Biochemist: The target is a UBC core domain-containing protein from Oscillatoriales: MTNIATNRGLLFMGADLSRPRMAVESEKIKRYFSQFVFKGSKGIVTSVQGYLTTADGNSYYVKIEVPEDYPYTMPNIKLPETTIESACPHRYKDGDLCVMKPEQWSSSYSLAFMVAKAAIWVNKYDVWKRTGRWPGKQQEH

The starting nanobody is: QLQLVESGGGLVQAGGSMRLSCAASRNDIIVAMGWHRQAPGKQRELVAKIGLFSARYADSVKGRFTISRDNTKNTVYLQMNSLKVEDTAVYYCAAGPVGSREPYWGQGTQVTVSS

Computed backbone of the complex, before any changes:
């Protein structure tokens, strides 16, 4: 189990929203996922992307797609450099990772939270590739 | 920068037991923690590694050593039972934060098993 559930101030948006949301998002990414970079066009952030390294030592390039109405719609997560096997569970047709149900999303989550969810997903993917079995729900809800 | 502090080493009689601890700095999200060891004149070798979903052990320690993790404190433990003289080494804690490709290492703790 990761420290995700115990690091509430690290991965969730705080109650004080006087600061611009993307400034707070950027601080969280810099603190915990400093290899991730924000991408955008004309001053609008469209993605956050970078490498994640698994417990098995594999690295995956992860792209968090930021929707136009963020934070009201859940971001998508893609692995642009990875061809995911058709038999792999917990993904959508488009190759998006299924890390939580969209109806569970709220604006109190963050882009850093989505990166952490991607980290859990790629660690499970490594186990599935090695064993043929998708690990049970280690992530506590 | 992530810091790792090992404790629990020392002198122990063959057949005995010892528990090592390693605490990582707060606020990091760590996907893997583990123990490596280096005996005099030898290369550092993996002893045990615990990821998010499973643990792995070197063949030489399977059944004798147990790695465990307290994720609420970013702390990893190595319970070493049925110790042998050949287990004598400096034991190093290693941690892999999710945002880093390279592991961080502790300073090491000496374990000496006497016959």
């Amino acid at each position: 189990m990761t420290n995700i559930a115990t690091n509430r101030g690290l991965l969730f948006m705080g109650a004080d929203l006087s600061r611009p949301r993307m400034a707070v998002e950027s601080e969280k990414i810099k603190r915990y996922f400093s290899q991730f970079v924000f991408k955008g066009s004309k001053g609008i952030v469209t993605s956050v992307q970078g490498y994640l390294t698994t417990a098995d030592g594999n690295s995956y390039y992860v792209k968090i797609e930021v929707p136009e109405d963020y934070p009201y719609t859940m971001p998508n997560i893609k692995l642009p450099e990875t061809t995911i096997e058709s038999a792999c569970p917990h993904r959508y047709k488009d190759g998006d990772l299924c890390v939580m149900k969209p109806e569970q999303w709220s604006s109190s989550y963050s882009l850093a939270f989505m990166v952490a969810k991607a980290a859990i997903w790629v660690n499970k993917y490594d186990v599935w590739k090695r064993t043929g079995r998708w690990p049970g729900k280690q992530q506590e809800h | 920068q992530l810091q790792l502090v090992e404790s629990g080493g020392g002198l122990v009689q063959a057949g005995g037991s010892m528990r090592l601890s390693c605490a990582a700095s707060r606020n990091d999200i760590i996907v893997a923690m583990g123990w490596h060891r280096q005996a005099p004149g030898k290369q550092r070798e993996l002893v045990a590694k615990i990821g998010l979903f499973s643990a792995r052990y070197a063949d030489s320690v399977k059944g004798r050593f147990t790695i465990s993790r307290d994720n609420t404190k970013n702390t990893v433990y190595l319970q070493m039972n049925s110790l042998k003289v050949e287990d004598t080494a400096v034991y190093y804690c290693a941690a892999g934060p999710v945002g880093s490709r390279e592991p961080y290492w502790g300073q090491g703790t000496q374990v000496t098993v006497s016959s």

Structural biologist: The structures and binding effects are all computed, not measured, and may be mistaken.

Biochemist: What happens with p.Phe53Tyr and p.Ser54Ile in the nanobody's CDR2?

Structural biologist: Phe53 rests against target Asn123, Lys124 and Pro135, while Ser54 grazes target Arg130. Predicted affinity falls sharply. No reliable binding pose emerges, so contacts cannot tell us which mutation is responsible.

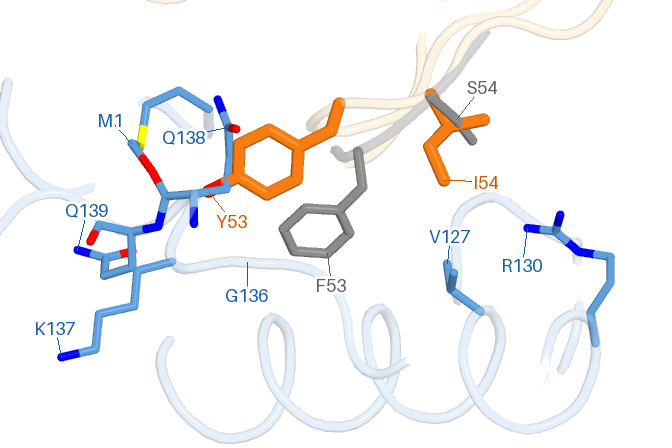
Mutations p.Phe53Tyr and p.Ser54Ile are overlaid on the earlier pose, with old side chains gray, new ones orange, and target residues, including Val127 and Arg130, blue. Here and below, any dashes link polar atoms that lie close in one sampled model; the description keeps to bonds found in a majority of the models.

Biochemist: And p.Gly99Thr, in CDR3?

Structural biologist: Gly99 only brushes target Gln35. The mutation is predicted to diminish binding, and the nanobody's placement becomes uncertain. This version of the loop may need glycine's flexibility.

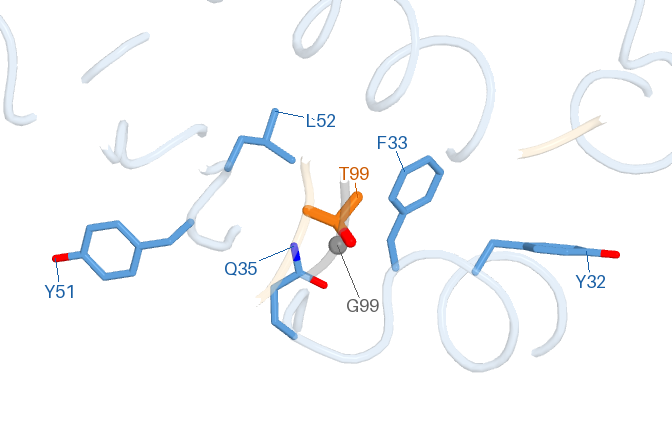
Mutation p.Gly99Thr is shown with target Phe33 and Gln35.

Biochemist: What about pairing p.Phe53Tyr with p.Arg101Ser?

Structural biologist: Phe53 lies on the target's Asn123 patch, and Arg101, in CDR3, leans on target Tyr51. Predicted affinity falls steeply. Without a dependable pose, the cause stays open. The starting sequence remains the working design.

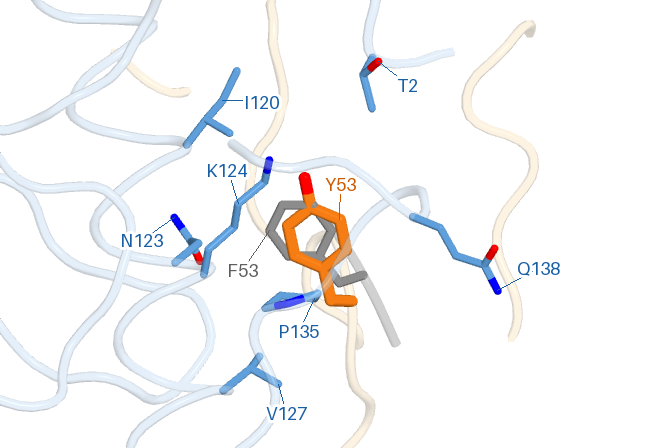
Mutation p.Phe53Tyr appears beside target Asn123, Lys124 and Pro135.

Biochemist: What does p.Pro97Leu do?

Structural biologist: Pro97, in CDR3, has no consistent contact with the target. Replacing it is predicted to boost binding greatly, and this becomes the working design. Leu97 merely grazes target Thr53, but the pose shifts: binder Ile30 and Arg69 meet target Met1, and binder Val31 meets target Ala55. Binder Leu52 and Asn71 release target Thr2 and Met1, respectively. Removing proline's backbone constraint probably lets the loop settle differently.

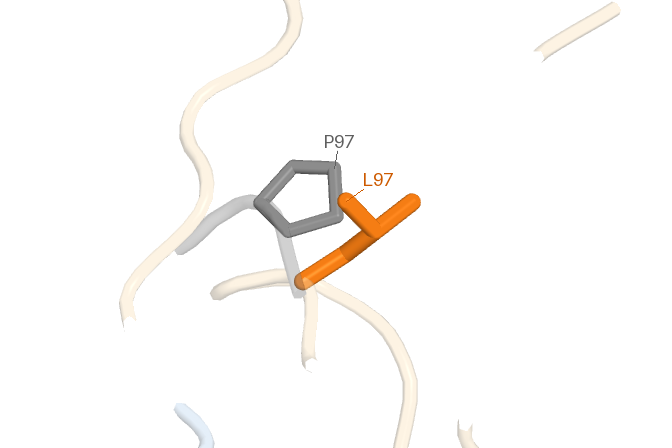
Mutation p.Pro97Leu is shown with no target residue near enough to draw.

Biochemist: How do p.Leu52Arg and p.Phe53Asn fare?

Structural biologist: In CDR2, Leu52 touches target Asn123 and shares a backbone hydrogen bond with target Gln139. Phe53 spans target Asn123, Lys124, Pro135, Lys137 and Gln138. Predicted affinity falls. The nanobody adopts a different pose, where Arg52 forms a salt bridge with target Glu68 and Asn53 finds no stable partner. The new charge pair apparently cannot replace the lost nonpolar packing.

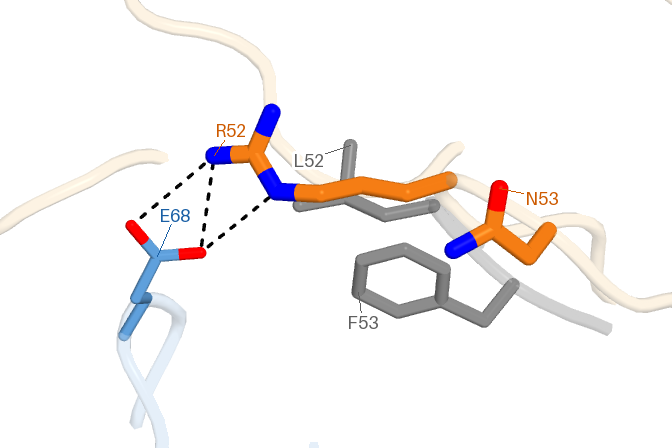
Mutations p.Leu52Arg and p.Phe53Asn appear with target Glu68, with the old binder overlaid on the new pose.

Biochemist: And p.Gly99Leu with p.Arg101His?

Structural biologist: Gly99 skims target Gln35, and Arg101 now rests on target Ser59. The pair is predicted to diminish binding substantially. Leu99 reaches target Phe33, but His101 only brushes target Thr53, Gly57 and Ser59. The pose shifts, and binder Ile30, Arg69 and Asn74 lose contacts with target Met1, which may outweigh the added packing.

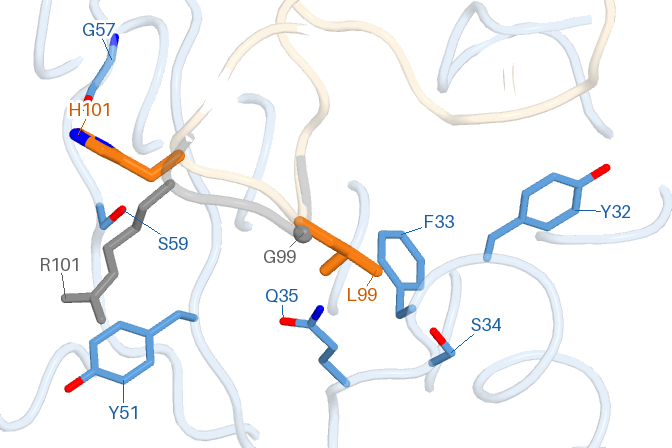
Mutations p.Gly99Leu and p.Arg101His are drawn with target Phe33, Gln35 and Ser59.

Biochemist: Suppose the design carries p.Phe53Asn and p.Arg101Tyr?

Structural biologist: These replace the ring lying against target Asn123 and Pro135 and the arginine against target Ser59. Predicted affinity falls a long way, with no trustworthy pose. Losing the ring is a plausible cause, though the two effects cannot be separated.

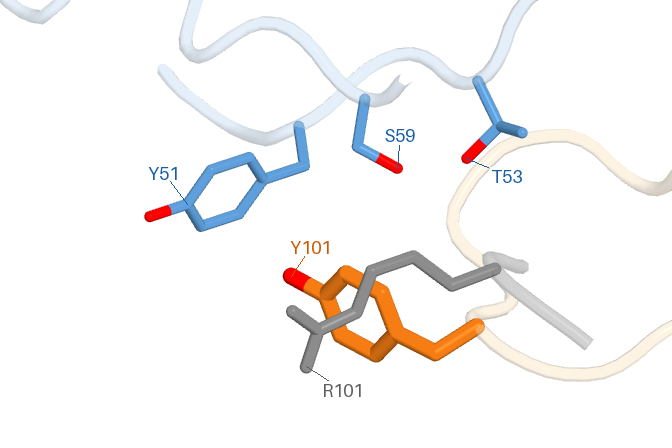
Mutation p.Arg101Tyr is overlaid on the earlier pose, near target Tyr51, Thr53 and Ser59.

Biochemist: What about p.Gly96Leu with p.Gly99Thr?

Structural biologist: In CDR3, Gly96 has no lasting target contact, and Gly99 lightly touches target Gln35. Predicted affinity rises, and both mutations enter the working design. Leu96 sits against target Thr53 and Thr99 against target Gln35, which also gains a hydrogen bond to binder Val98's backbone. The side chains seem to fill space the glycines leave empty. Since p.Gly99Thr alone is unfavorable in the starting design, its effect may depend on the nearby leucines.

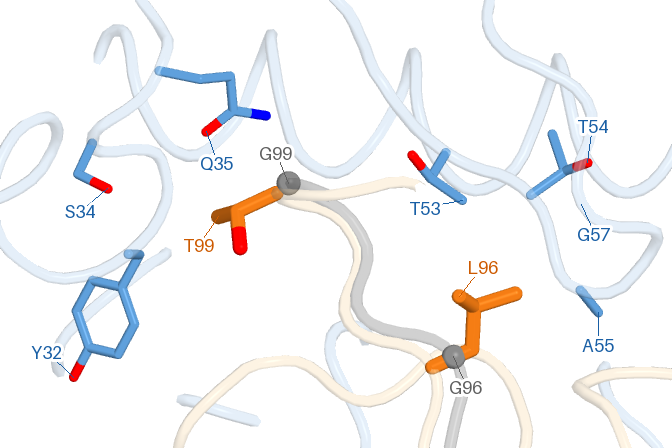
Mutations p.Gly96Leu and p.Gly99Thr are shown with target Gln35 and Thr53.

Biochemist: And p.Ser100Lys?

Structural biologist: Ser100, in CDR3, hydrogen-bonds to target Thr53 through its backbone. Predicted affinity is essentially unchanged. Lysine keeps that bond, which probably explains the tolerance. The working design retains serine.

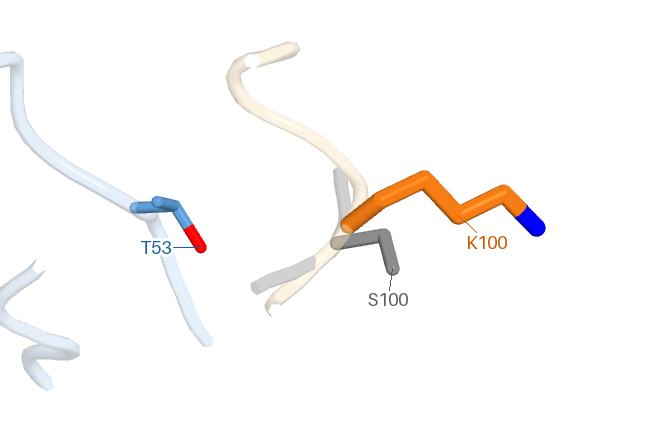
Mutation p.Ser100Lys appears beside target Thr53.

Biochemist: What follows from p.Phe53Gln and p.Ser54Thr?

Structural biologist: Phe53 still covers the patch around target Asn123 and Pro135, while Ser54 skims target Arg130 and Gln139. Together the mutations are predicted to diminish binding severely, leaving no convincing pose. Glutamine lacks the ring's flat surface, and threonine adds a branch near the backbone; either could disturb CDR2.

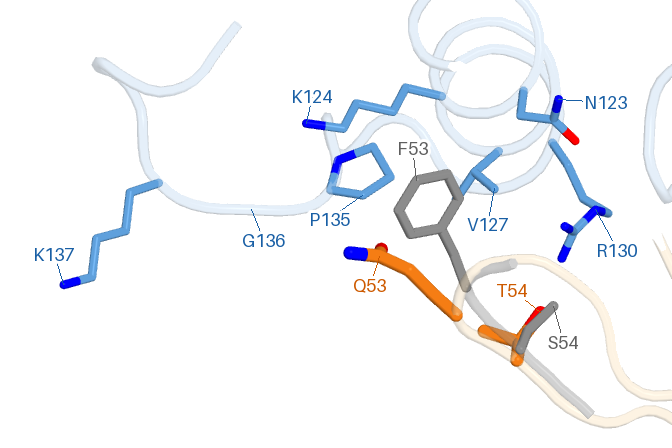
Mutations p.Phe53Gln and p.Ser54Thr are drawn with target Asn123, Arg130 and Pro135.

Biochemist: How about p.Ile29Phe with p.Arg101Lys?

Structural biologist: Ile29, in CDR1, contacts target Ile4, Tyr32 and Phe33. Arg101 touches target Ser59 and hydrogen-bonds to target Gly57's backbone. The pair is predicted to boost binding and joins the working design. Phe29 nestles among target Ile4, Ala5, Phe33, Ala116, Ala119 and Ile120, while Lys101 keeps only the Ser59 contact. Binder Asn27 engages target Met1 and Thr2 as binder Asp28, Arg69 and Asn74 give up contacts there. Fuller occupation of a hydrophobic pocket is a likely explanation, but neither mutation is assessed alone.

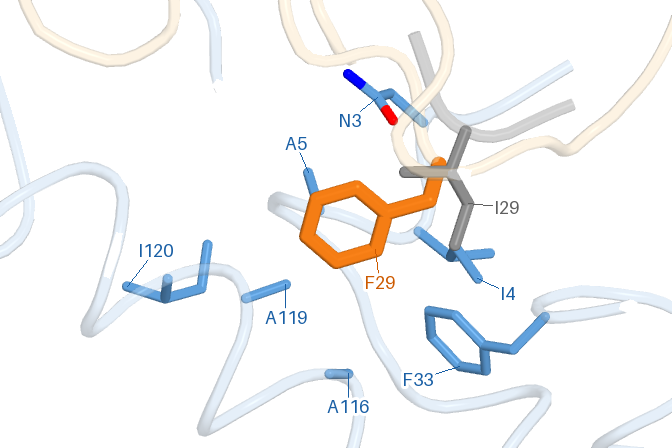
Mutation p.Ile29Phe is shown among target Ile4, Phe33, Ala116 and Ile120.

Biochemist: And p.Val98Asn with p.Thr99Ser?

Structural biologist: Val98 lies against target Phe33 and Leu52 and pairs its backbone with target Thr53; Thr99 rests on target Gln35. Here predicted affinity falls sharply. Asn98 keeps those contacts and adds a hydrogen bond to Gln35, but Ser99 hardly reaches the target. Binder Asn27 loses its hold on target Met1 and Thr2, although other contacts form there. Burying a polar amide against hydrophobic residues may cost more than the new bond repays.

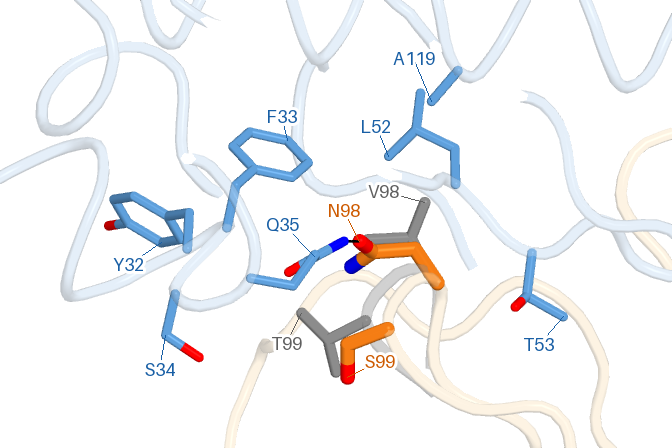
Mutations p.Val98Asn and p.Thr99Ser appear with target Phe33, Gln35 and Leu52.

Biochemist: What do p.Ser54Thr and p.Lys101Tyr do?

Structural biologist: Ser54 grazes target Arg130, and Lys101 leans on target Ser59. They are predicted to diminish binding greatly, and there is no reliable pose to explain why. Each also appears in an earlier unfavorable pair, so both remain suspect.

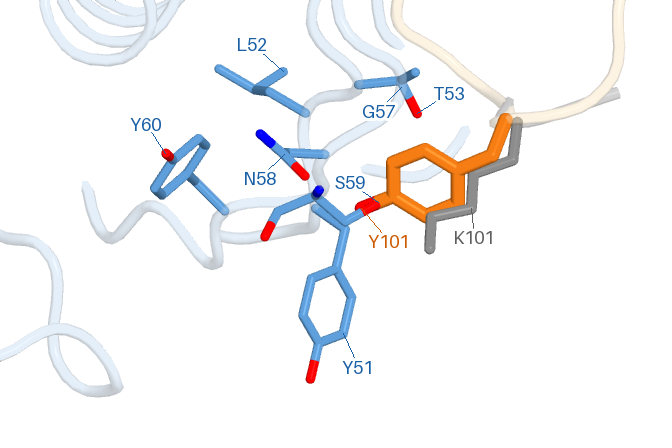
Mutation p.Lys101Tyr is overlaid on the earlier pose, beside target Tyr51, Gly57 and Ser59.

Biochemist: What about p.Leu96Lys and p.Val98Ile?

Structural biologist: Leu96 contacts target Thr53, and Val98 sits on target Phe33 and Leu52. Predicted affinity falls steeply. Ile98 keeps valine's contacts and adds target Ala119, but Lys96 only skims the target around Thr53, and binder Asn27 loses contacts with target Met1, Thr2 and Leu10. An unpaired charge at binder position 96 or crowding at 98 could be responsible.

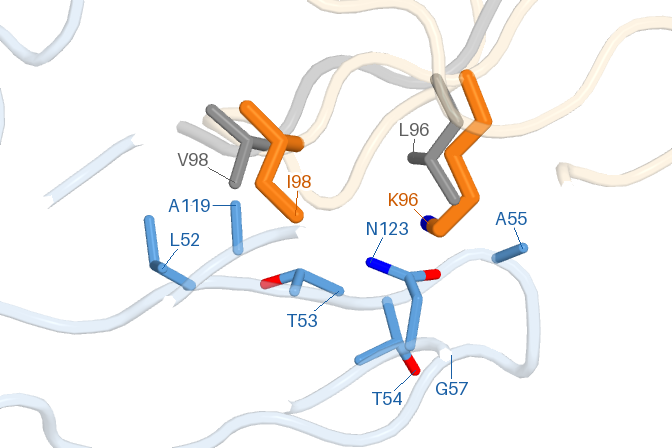
Mutations p.Leu96Lys and p.Val98Ile are drawn with target Leu52, Thr53 and Ala119.

Biochemist: And p.Phe53Tyr by itself?

Structural biologist: Phe53 now touches target Asn123, Lys124, Val127 and Pro135. Predicted affinity holds about level, so the working design keeps phenylalanine. Tyr53 preserves those contacts and adds target Gln138, while binder Lys73 loses a backbone hydrogen bond with target Met1. Either ring seems to fit, so the earlier losses involving tyrosine may reflect its partner mutations or the starting background.

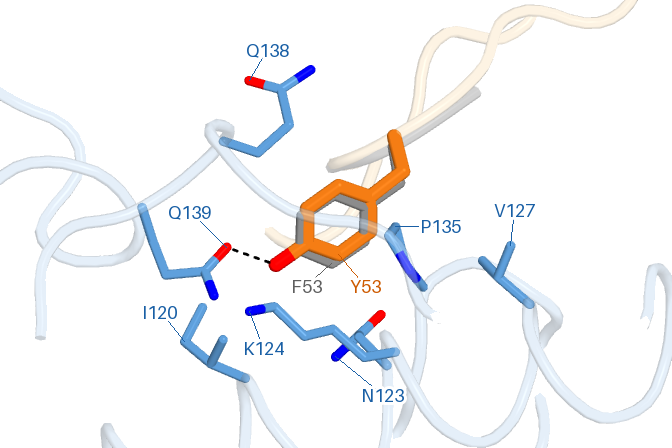
Mutation p.Phe53Tyr is shown with target Asn123, Val127, Pro135 and Gln138.

Biochemist: Which design comes out best overall?

Structural biologist: The one carrying p.Ile29Phe, p.Gly96Leu, p.Pro97Leu, p.Gly99Thr and p.Arg101Lys, with a confidently modelled interface and predicted affinity far above the start: QLQLVESGGGLVQAGGSMRLSCAASRNDFIVAMGWHRQAPGKQRELVAKIGLFSARYADSVKGRFTISRDNTKNTVYLQMNSLKVEDTAVYYCAALLVTSKEPYWGQGTQVTVSS

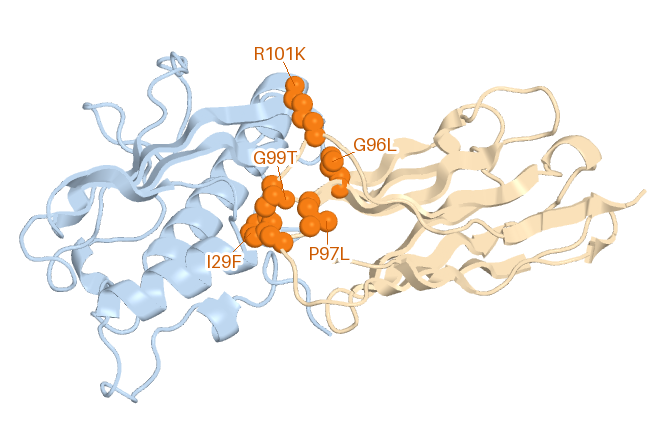
The whole final complex shows the target in pale blue and the binder in pale orange, with side chains that differ from the start as orange spheres.

Biochemist: So what does this target want from a binder?

Structural biologist: The predictions favor nonpolar packing from all three loops. In CDR1, Phe29 fills the pocket around target Phe33 and Ile120, next to a salt bridge from binder Asp28 to target Arg31. In CDR2, Leu52 and an aromatic ring at 53 cover the target helix around Asn123. In CDR3, they favor leucine over proline at 97, with Leu96, Val98 and Thr99 against target Thr53, Phe33 and Gln35, respectively, and a long, positive side chain at 101. Binder position 100 accepts serine or lysine.

They disfavor polar amides at binder positions 53 and 98, branched side chains at 54, positive charge at 52 or 96, and serine, histidine or tyrosine at 101. Those cautions all come from paired mutations, so each is tentative on its own.